The target is a proteasome regulatory protein from Theileria orientalis, possibly a single domain of it, and the binder is a nanobody.

Target sequence: MAEILELDKKRKNIELEMEALIDYLHSDECKNVGLKGALVDNEEFPRDDIDIYAVRKARGRVTCLKNDYDKLTEEIERKLHELHSEYRKNNAV

Starting nanobody: QVQLAESGGGLVQAGGSLRLSCAASGRTDSIGALGWFRQAPGKERDFVAGILVESGDTYYADSVKGRFTITRDNYKNTLYLQMDSLKPEDTAVYYCKGYVLSSSTSASYDVWGQGTLVTVSS

Backbone model:
């Protein structure tokens, strides 16, 4: 139980880090490009009104954080399943 | 409960430098990220710089990159913004923001300081 709570705390800290990166990506300085906005103009040239290198770096970090979040979620679910399975086995009548 | 207090603002000539400080107090171990925002006259508050506490990774608005440096002193629980090569368009109220996890509800929340005014004259 204490182990599951520690994993959940790590997962929630990842949410805080992603929130900070989202604030950067949705800033007026980034023209509110966010996670999905186009990095090319209408003629398919790289945009010059935002720093596309910095945006790609931030988006990449968000992707890594999402993957870490999902791994922690899977581990928490696995440990909860194991705990519930042990409880039911020990208390089966 | 985390509290943030900014200091270090003032009047400076274009090309000059200032160092802003943001002192954190209270449950500072619950802070996952910190950032600086600014609000220029007639504009909305916008992102300037951010730092992720665990990794130390930093992010900057394009307009300040190469001129501003965000750092954090873990021992003093203080966030800094070194502002060099200041321009009149940097004139704004600068705010410190904390990205915080509540221990009582496990919910995230934002904390803001009171703001410190930076005026850059030409």

The site is mostly helical, covering the target's face from Lys12 to Tyr24 and a second patch from Ala54 to Arg61, with loop residues Ser27, Asp28, Glu29 and Asp51 alongside. It mixes many charged side chains with nonpolar ones such as Leu16, Ala20 and Leu21. Nanobody residues are numbered sequentially along the chain.

All structures and binding effects here are computed, and only experiments could confirm them. Each trial is compared with the reference, the best design so far, which is initially the starting nanobody.

## Trial 1: positions 55, 108 and 110

The binder receives p.Ser55Trp in CDR2, with p.Ser108Val and p.Asp110Ala in CDR3. Ser55 grazes the target's Glu17 and Arg61, Ser108 grazes Leu16 and Glu19, and Asp110 lies near the like-charged Glu19.

Predicted affinity is far lower, so the reference stands. Trp55 hydrogen-bonds to Glu17 and rests on Arg61, Val108 meets Leu16, and Ala110 has no lasting contact. These apparently favorable changes do not explain the loss.

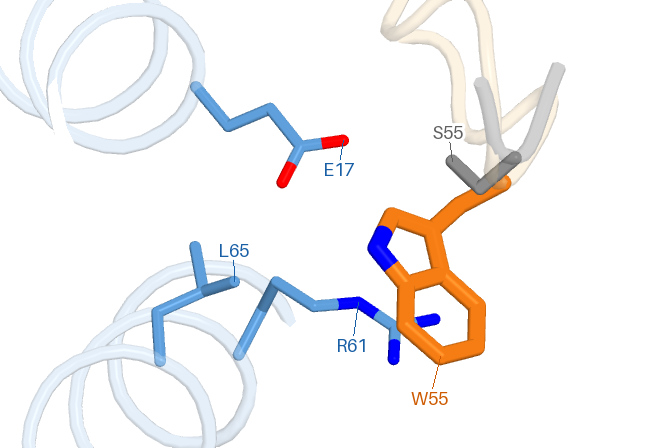
The p.Ser55Trp site beside target Glu17, Arg61 and Leu65, with the old side chain gray, the new one orange and target residues blue. Only one of the repeated predictions is pictured each time, with dashes for its possible hydrogen bonds; the description keeps to bonds found in a majority of the models.

## Trial 2: positions 97 and 106

In CDR3, p.Lys97Val replaces a salt-bridge partner of the target's Asp23, and p.Ser106Pro replaces a residue lying against its Lys12.

The variant ranks far lower and is dropped. No reliable bound arrangement emerges. Valine cannot pair with Asp23, and proline restricts the backbone, so either could be responsible.

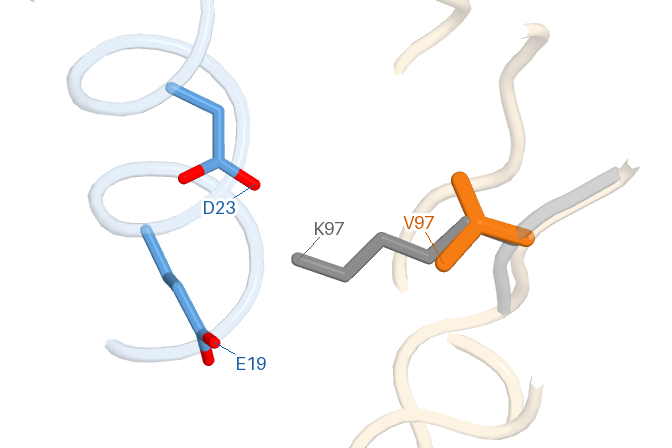
The p.Lys97Val substitution overlaid on the reference pose, with target Glu19 and Asp23.

## Trial 3: positions 99 and 108

This trial pairs p.Tyr99Phe with p.Ser108Ala. The binder's Tyr99 covers the target's Leu16, Glu19, Ala20 and Asp23 and hydrogen-bonds to Asp23, whereas Ser108 only brushes the helix.

It ranks far below the reference, and its placement is uncertain. Each substitution removes a hydroxyl. That of Tyr99 is the likelier loss, given its hydrogen bond, but it is not tested alone.

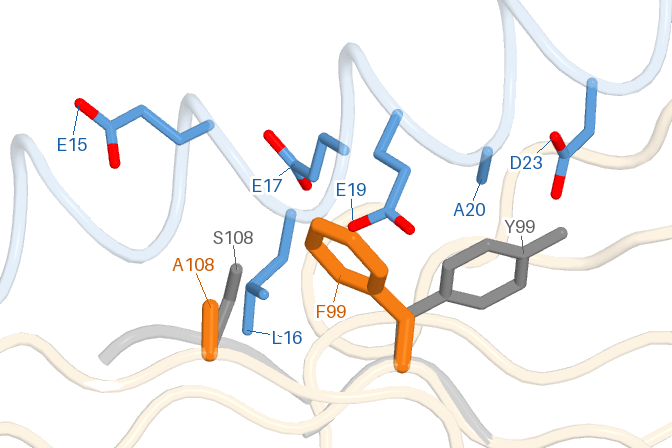
The p.Tyr99Phe and p.Ser108Ala substitutions on the reference pose, with target Glu15, Leu16, Glu17, Glu19, Ala20 and Asp23.

## Trial 4: position 101

A single CDR3 substitution, p.Leu101Val, shortens a side chain that rests on the target's Lys12.

Predicted affinity is higher, and this becomes the reference. Val101 keeps Lys12 and also reaches Leu16, suggesting a benefit from extending nonpolar contact along the helix.

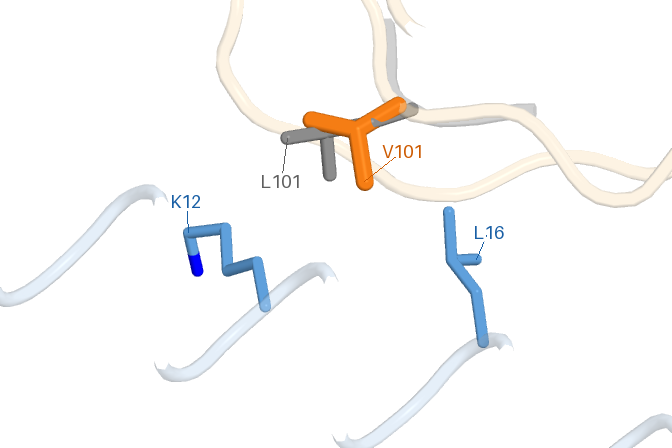
The p.Leu101Val substitution beside target Lys12 and Leu16.

## Trial 5: positions 59, 97 and 106

Here p.Tyr59Trp accompanies p.Lys97Ile and p.Ser106Asn. Tyr59, in CDR2, sits against the target's Leu21, Tyr24, Lys57 and Ala58. Lys97 pairs with Asp23, and Ser106 touches Lys12.

The design ranks far lower and is set aside, with no dependable model of the complex. The Asp23 charge partner is again missing, and tryptophan may crowd the space that tyrosine fills.

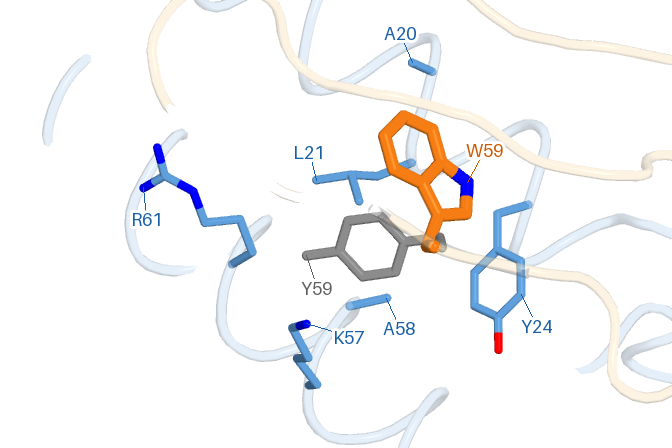
The p.Tyr59Trp substitution on the reference pose, among target Ala20, Leu21, Tyr24, Lys57, Ala58 and Arg61.

## Trial 6: positions 59 and 99

The substitutions p.Tyr59Ile and p.Tyr99Asp replace two binder rings, one by the target's Leu21 and Tyr24, the other spanning Leu16 to Asp23.

Predicted affinity is far lower, leaving the reference unchanged. The binder finds no convincing position. Both broad aromatic surfaces are gone, and Asp99 would probably face repulsion from Glu19 and Asp23.

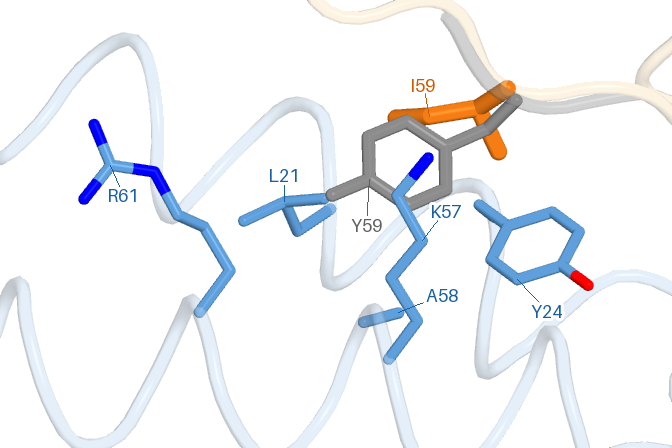
The p.Tyr59Ile substitution on the reference pose, with target Leu21, Tyr24, Lys57, Ala58 and Arg61.

## Trial 7: positions 30 and 32

CDR1 receives p.Ser30Leu and p.Gly32Asp. Ser30 grazes the target's Leu16, while Gly32 lightly touches Asn13, Leu16 and Glu17.

This pair ranks far lower and is discarded, its binding geometry unresolved. Position 32 may have little room for a side chain, and an acid there would approach Glu17, although Leu30 could also contribute.

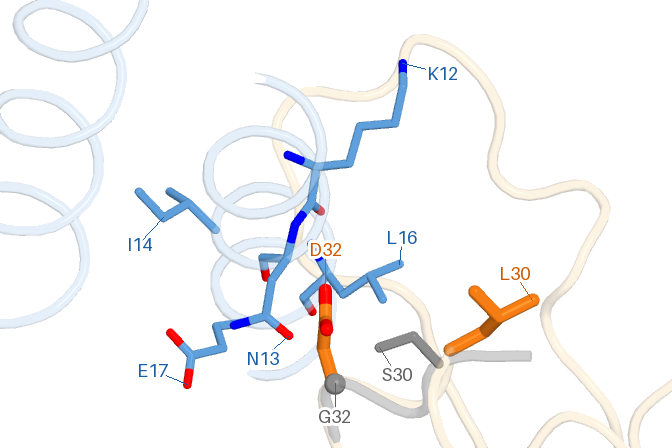
The p.Gly32Asp and p.Ser30Leu substitutions on the reference pose, with target Lys12, Asn13, Ile14, Leu16 and Glu17.

## Trial 8: position 30

With p.Ser30Arg, a long cation replaces the serine that skims the target's Leu16.

The variant ranks lower and is not kept. Arg30 still only skims Leu16, while the binder's Ser108 gains a hydrogen bond to Glu19. The contacts offer no clear cause for the decline.

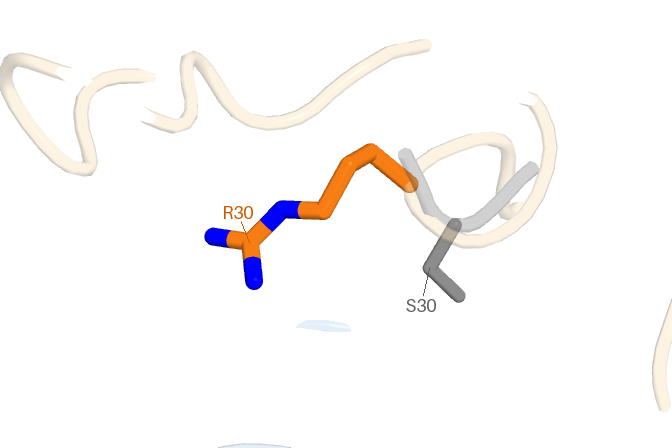
The p.Ser30Arg substitution, with no target residue near enough to draw.

## Trial 9: positions 100, 101 and 108

CDR3 takes p.Val100Ala, p.Val101Tyr and p.Ser108Pro. Val100 and Ser108 have only marginal contact with the target's Leu16, and Val101 lies on Lys12 and Leu16.

Predicted affinity is higher, and all three enter the reference. Tyr101 spans Lys12, Glu15 and Leu16, Pro108 meets Glu19, and Ala100 stays peripheral. Elsewhere, the binder's Ser106 leaves Lys12 and its Glu44 approaches the like-charged Asp28. Wider coverage of the helix or a stiffer loop could explain the gain, but the contributions cannot be separated.

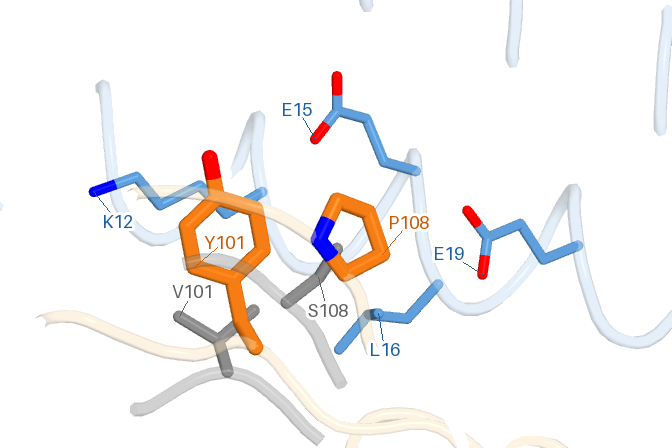
The p.Val101Tyr and p.Ser108Pro substitutions beside target Lys12, Glu15, Leu16 and Glu19.

## Trial 10: positions 99 and 101

Next come p.Tyr99Met and p.Tyr101Glu. Tyr99 covers the target's Leu16 to Asp23 and supplies a hydrogen bond, while Tyr101 covers Lys12, Glu15 and Leu16.

The result ranks far below the reference and yields no trustworthy complex. Methionine lacks the ring and hydroxyl, and Glu101 would bring negative charge near Glu15; both are plausible costs.

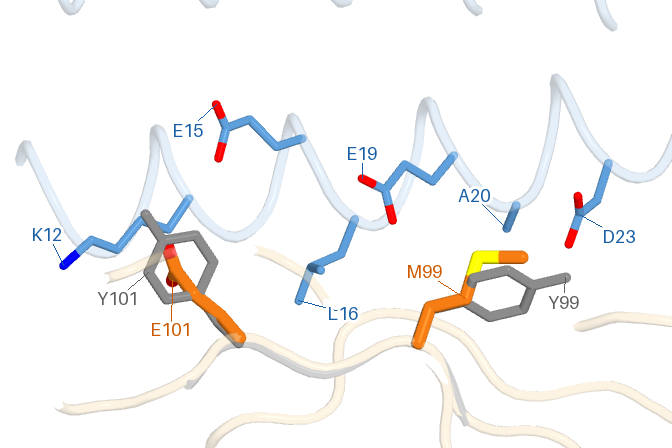
The p.Tyr99Met and p.Tyr101Glu substitutions on the reference pose, with target Lys12, Glu15, Leu16, Glu19, Ala20 and Asp23.

## Trial 11: positions 57, 59 and 100

This trial combines p.Asp57Leu, p.Tyr59Trp and p.Ala100Tyr. Asp57, in CDR2, forms a salt bridge with the target's Arg61. Tyr59 contacts Leu21, Tyr24 and Ala58, and Ala100 brushes Leu16.

Predicted affinity is far lower, so none is retained. The binder cannot be placed reliably. Trp59 is shared with trial 5, which makes its bulk a suspect without isolating it.

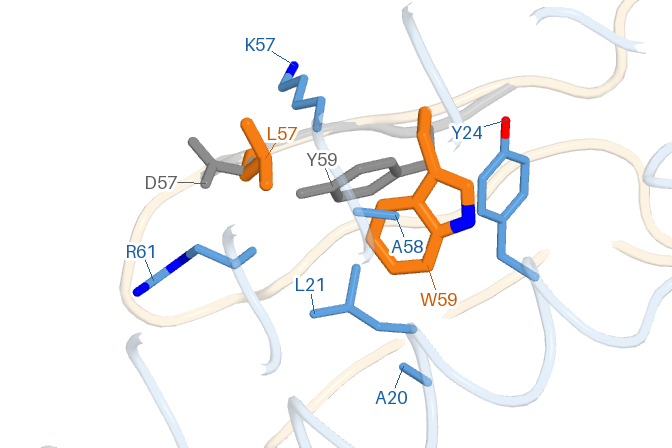
The p.Tyr59Trp and p.Asp57Leu substitutions on the reference pose, with target Ala20, Leu21, Tyr24, Lys57, Ala58 and Arg61.

## Trial 12: positions 55, 57 and 108

The substitutions are p.Ser55Lys, p.Asp57Tyr and p.Pro108Ile. Ser55 grazes the target's Glu17 and Arg61, Asp57 pairs with Arg61, and Pro108 rests on Glu19.

The variant ranks about level with the reference, which stays. Lys55 brushes Arg61, Tyr57 lies on the target's Lys57, and Ile108 meets Glu15 and Leu16. Meanwhile, Tyr59 loses Ala58 and Tyr101 loses Leu16. Gains and losses may cancel, and the Arg61 salt bridge appears replaceable in this combination.

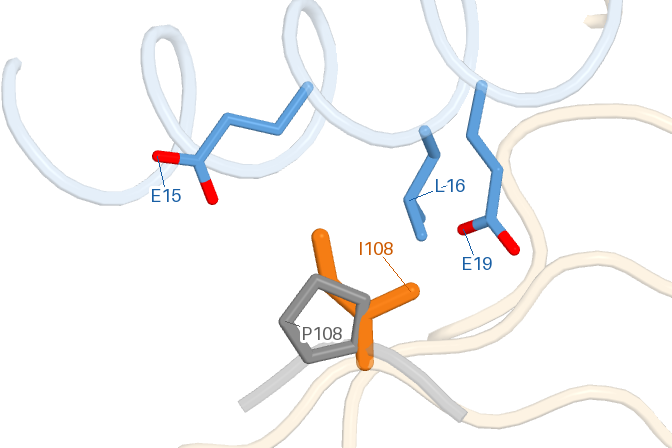
The p.Pro108Ile substitution beside target Glu15, Leu16 and Glu19.

## Trial 13: position 32

On its own, p.Gly32Ile adds a branched side chain where glycine skims the target's Asn13, Leu16 and Glu17.

It ranks far lower and is dropped. Ile32 presses on Asn13 and Leu16. The binder's Lys97 gains a salt bridge to Glu19 and Tyr101 reaches Lys9, but Asp57 loses Arg61. These scattered changes suggest that bulk here shifts the binder, consistent with trial 7.

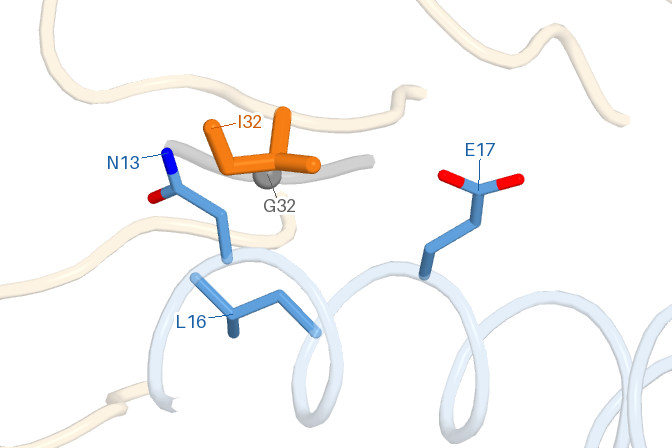
The p.Gly32Ile substitution beside target Asn13, Leu16 and Glu17.

## Trial 14: position 52

In CDR2, p.Leu52Glu puts an acid in place of a leucine lying against the target's Glu17.

Predicted affinity is far lower, and leucine stays. Glu52 touches Glu17 and Leu21 and forms a salt bridge with Arg61. Repulsion from Glu17 and the cost of partly burying a charge probably outweigh that pairing.

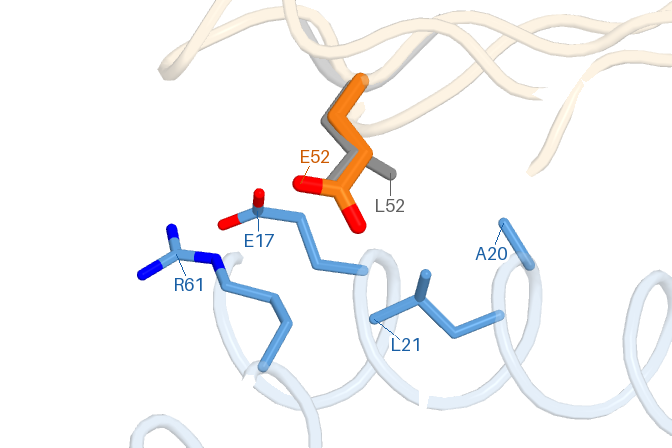
The p.Leu52Glu substitution among target Glu17, Ala20, Leu21 and Arg61.

## Trial 15: positions 57 and 100

Here p.Asp57Glu lengthens the acid paired with the target's Arg61, and p.Ala100Tyr enlarges a residue that grazes Leu16.

The design ranks higher and becomes the reference. Glu57 keeps the salt bridge and also lies against Arg61, Tyr100 remains marginal, and the binder's Asp62 gains contact with Asp51. The longer acid may fit Arg61 better, though Tyr100 could help by shaping CDR3.

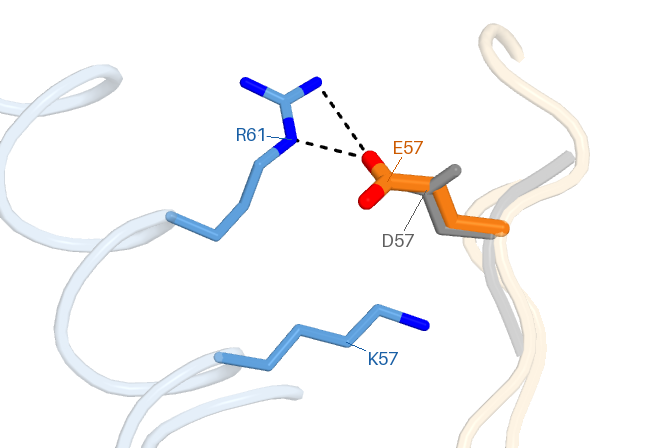
The p.Asp57Glu substitution beside target Lys57 and Arg61.

## Trial 16: position 30

The substitution p.Ser30Arg returns on the updated reference, where Ser30 still brushes the target's Leu16.

Again it ranks lower and is not adopted. Arg30 now touches Lys9, and the binder's Asp62 loses its packing against Asp51. Nearby positive charge might be unfavorable, but trial 8 declines without that lysine contact, so the cause remains unclear.

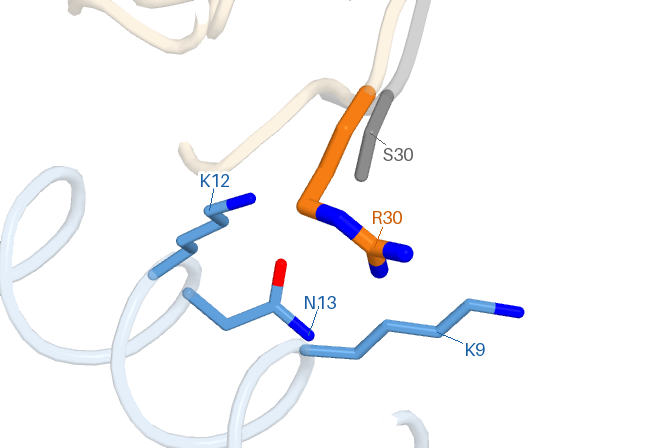
The p.Ser30Arg substitution near target Lys9, Lys12 and Asn13.

## Trial 17: positions 33, 54 and 97

The binder receives p.Ala33Tyr in CDR1, p.Glu54Met in CDR2 and p.Lys97Arg in CDR3. Ala33 grazes the target's Leu16 and Ala20, Glu54 hydrogen-bonds to Asn13 near the like-charged Glu17, and Lys97 pairs with Asp23.

Predicted affinity is far lower, so the reference stands. No credible complex emerges. Tyr33 may crowd the helix, Met54 gives up the hydrogen-bonding carboxylate, and arginine keeps the charge with a different shape.

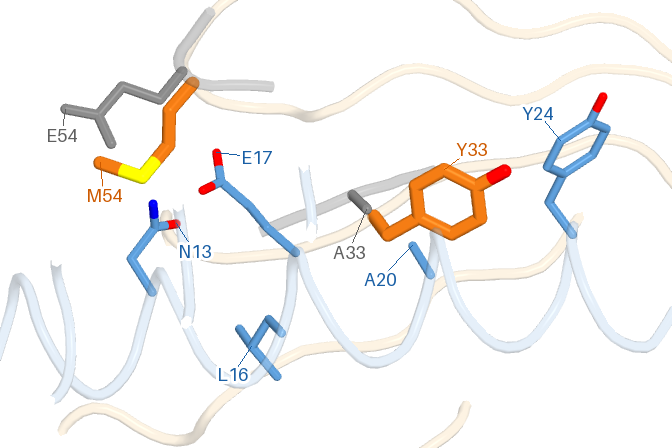
The p.Glu54Met and p.Ala33Tyr substitutions on the reference pose, with target Asn13, Leu16, Glu17, Ala20 and Tyr24.

## The resulting design

The best design is that of trial 15, which ranks far higher than the start and has a confidently predicted interface. It carries p.Asp57Glu, p.Val100Tyr, p.Leu101Tyr and p.Ser108Pro.

Final nanobody: QVQLAESGGGLVQAGGSLRLSCAASGRTDSIGALGWFRQAPGKERDFVAGILVESGETYYADSVKGRFTITRDNYKNTLYLQMDSLKPEDTAVYYCKGYYYSSSTSAPYDVWGQGTLVTVSS

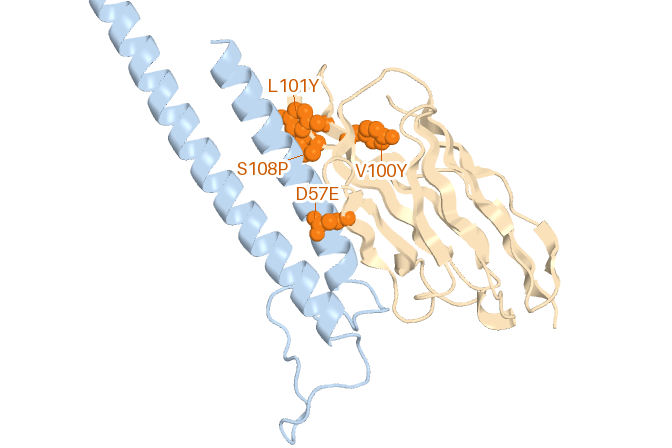
The final complex, with the target pale blue, the binder pale orange and side chains that differ from the start as orange spheres.

## What this target wants

The predictions favor binder Tyr99 across the target's Leu16 to Asp23, Lys97 paired with Asp23, and Tyr59 against Leu21, Tyr24, Lys57 and Ala58. Every variant altering these ranks far lower, although always with other substitutions present. They also favor nonpolar Leu52 by Glu17 and Leu21, and a side chain at 101, such as valine or tyrosine, that covers both Lys12 and Leu16. Glutamate suits position 57 opposite Arg61, while 100 and 108 accept varied side chains.

The framework contributes throughout but goes untested: in the final model, binder Phe47 meets Tyr24, Asp46 and Ser63 hydrogen-bond to the loop around Glu29, and Lys65 pairs with Asp51.

The predictions disfavor bulk at binder position 32, an acid at 52 and arginine at 30. An added contact or salt bridge is not enough to raise predicted affinity when it brings crowding or a like charge with it.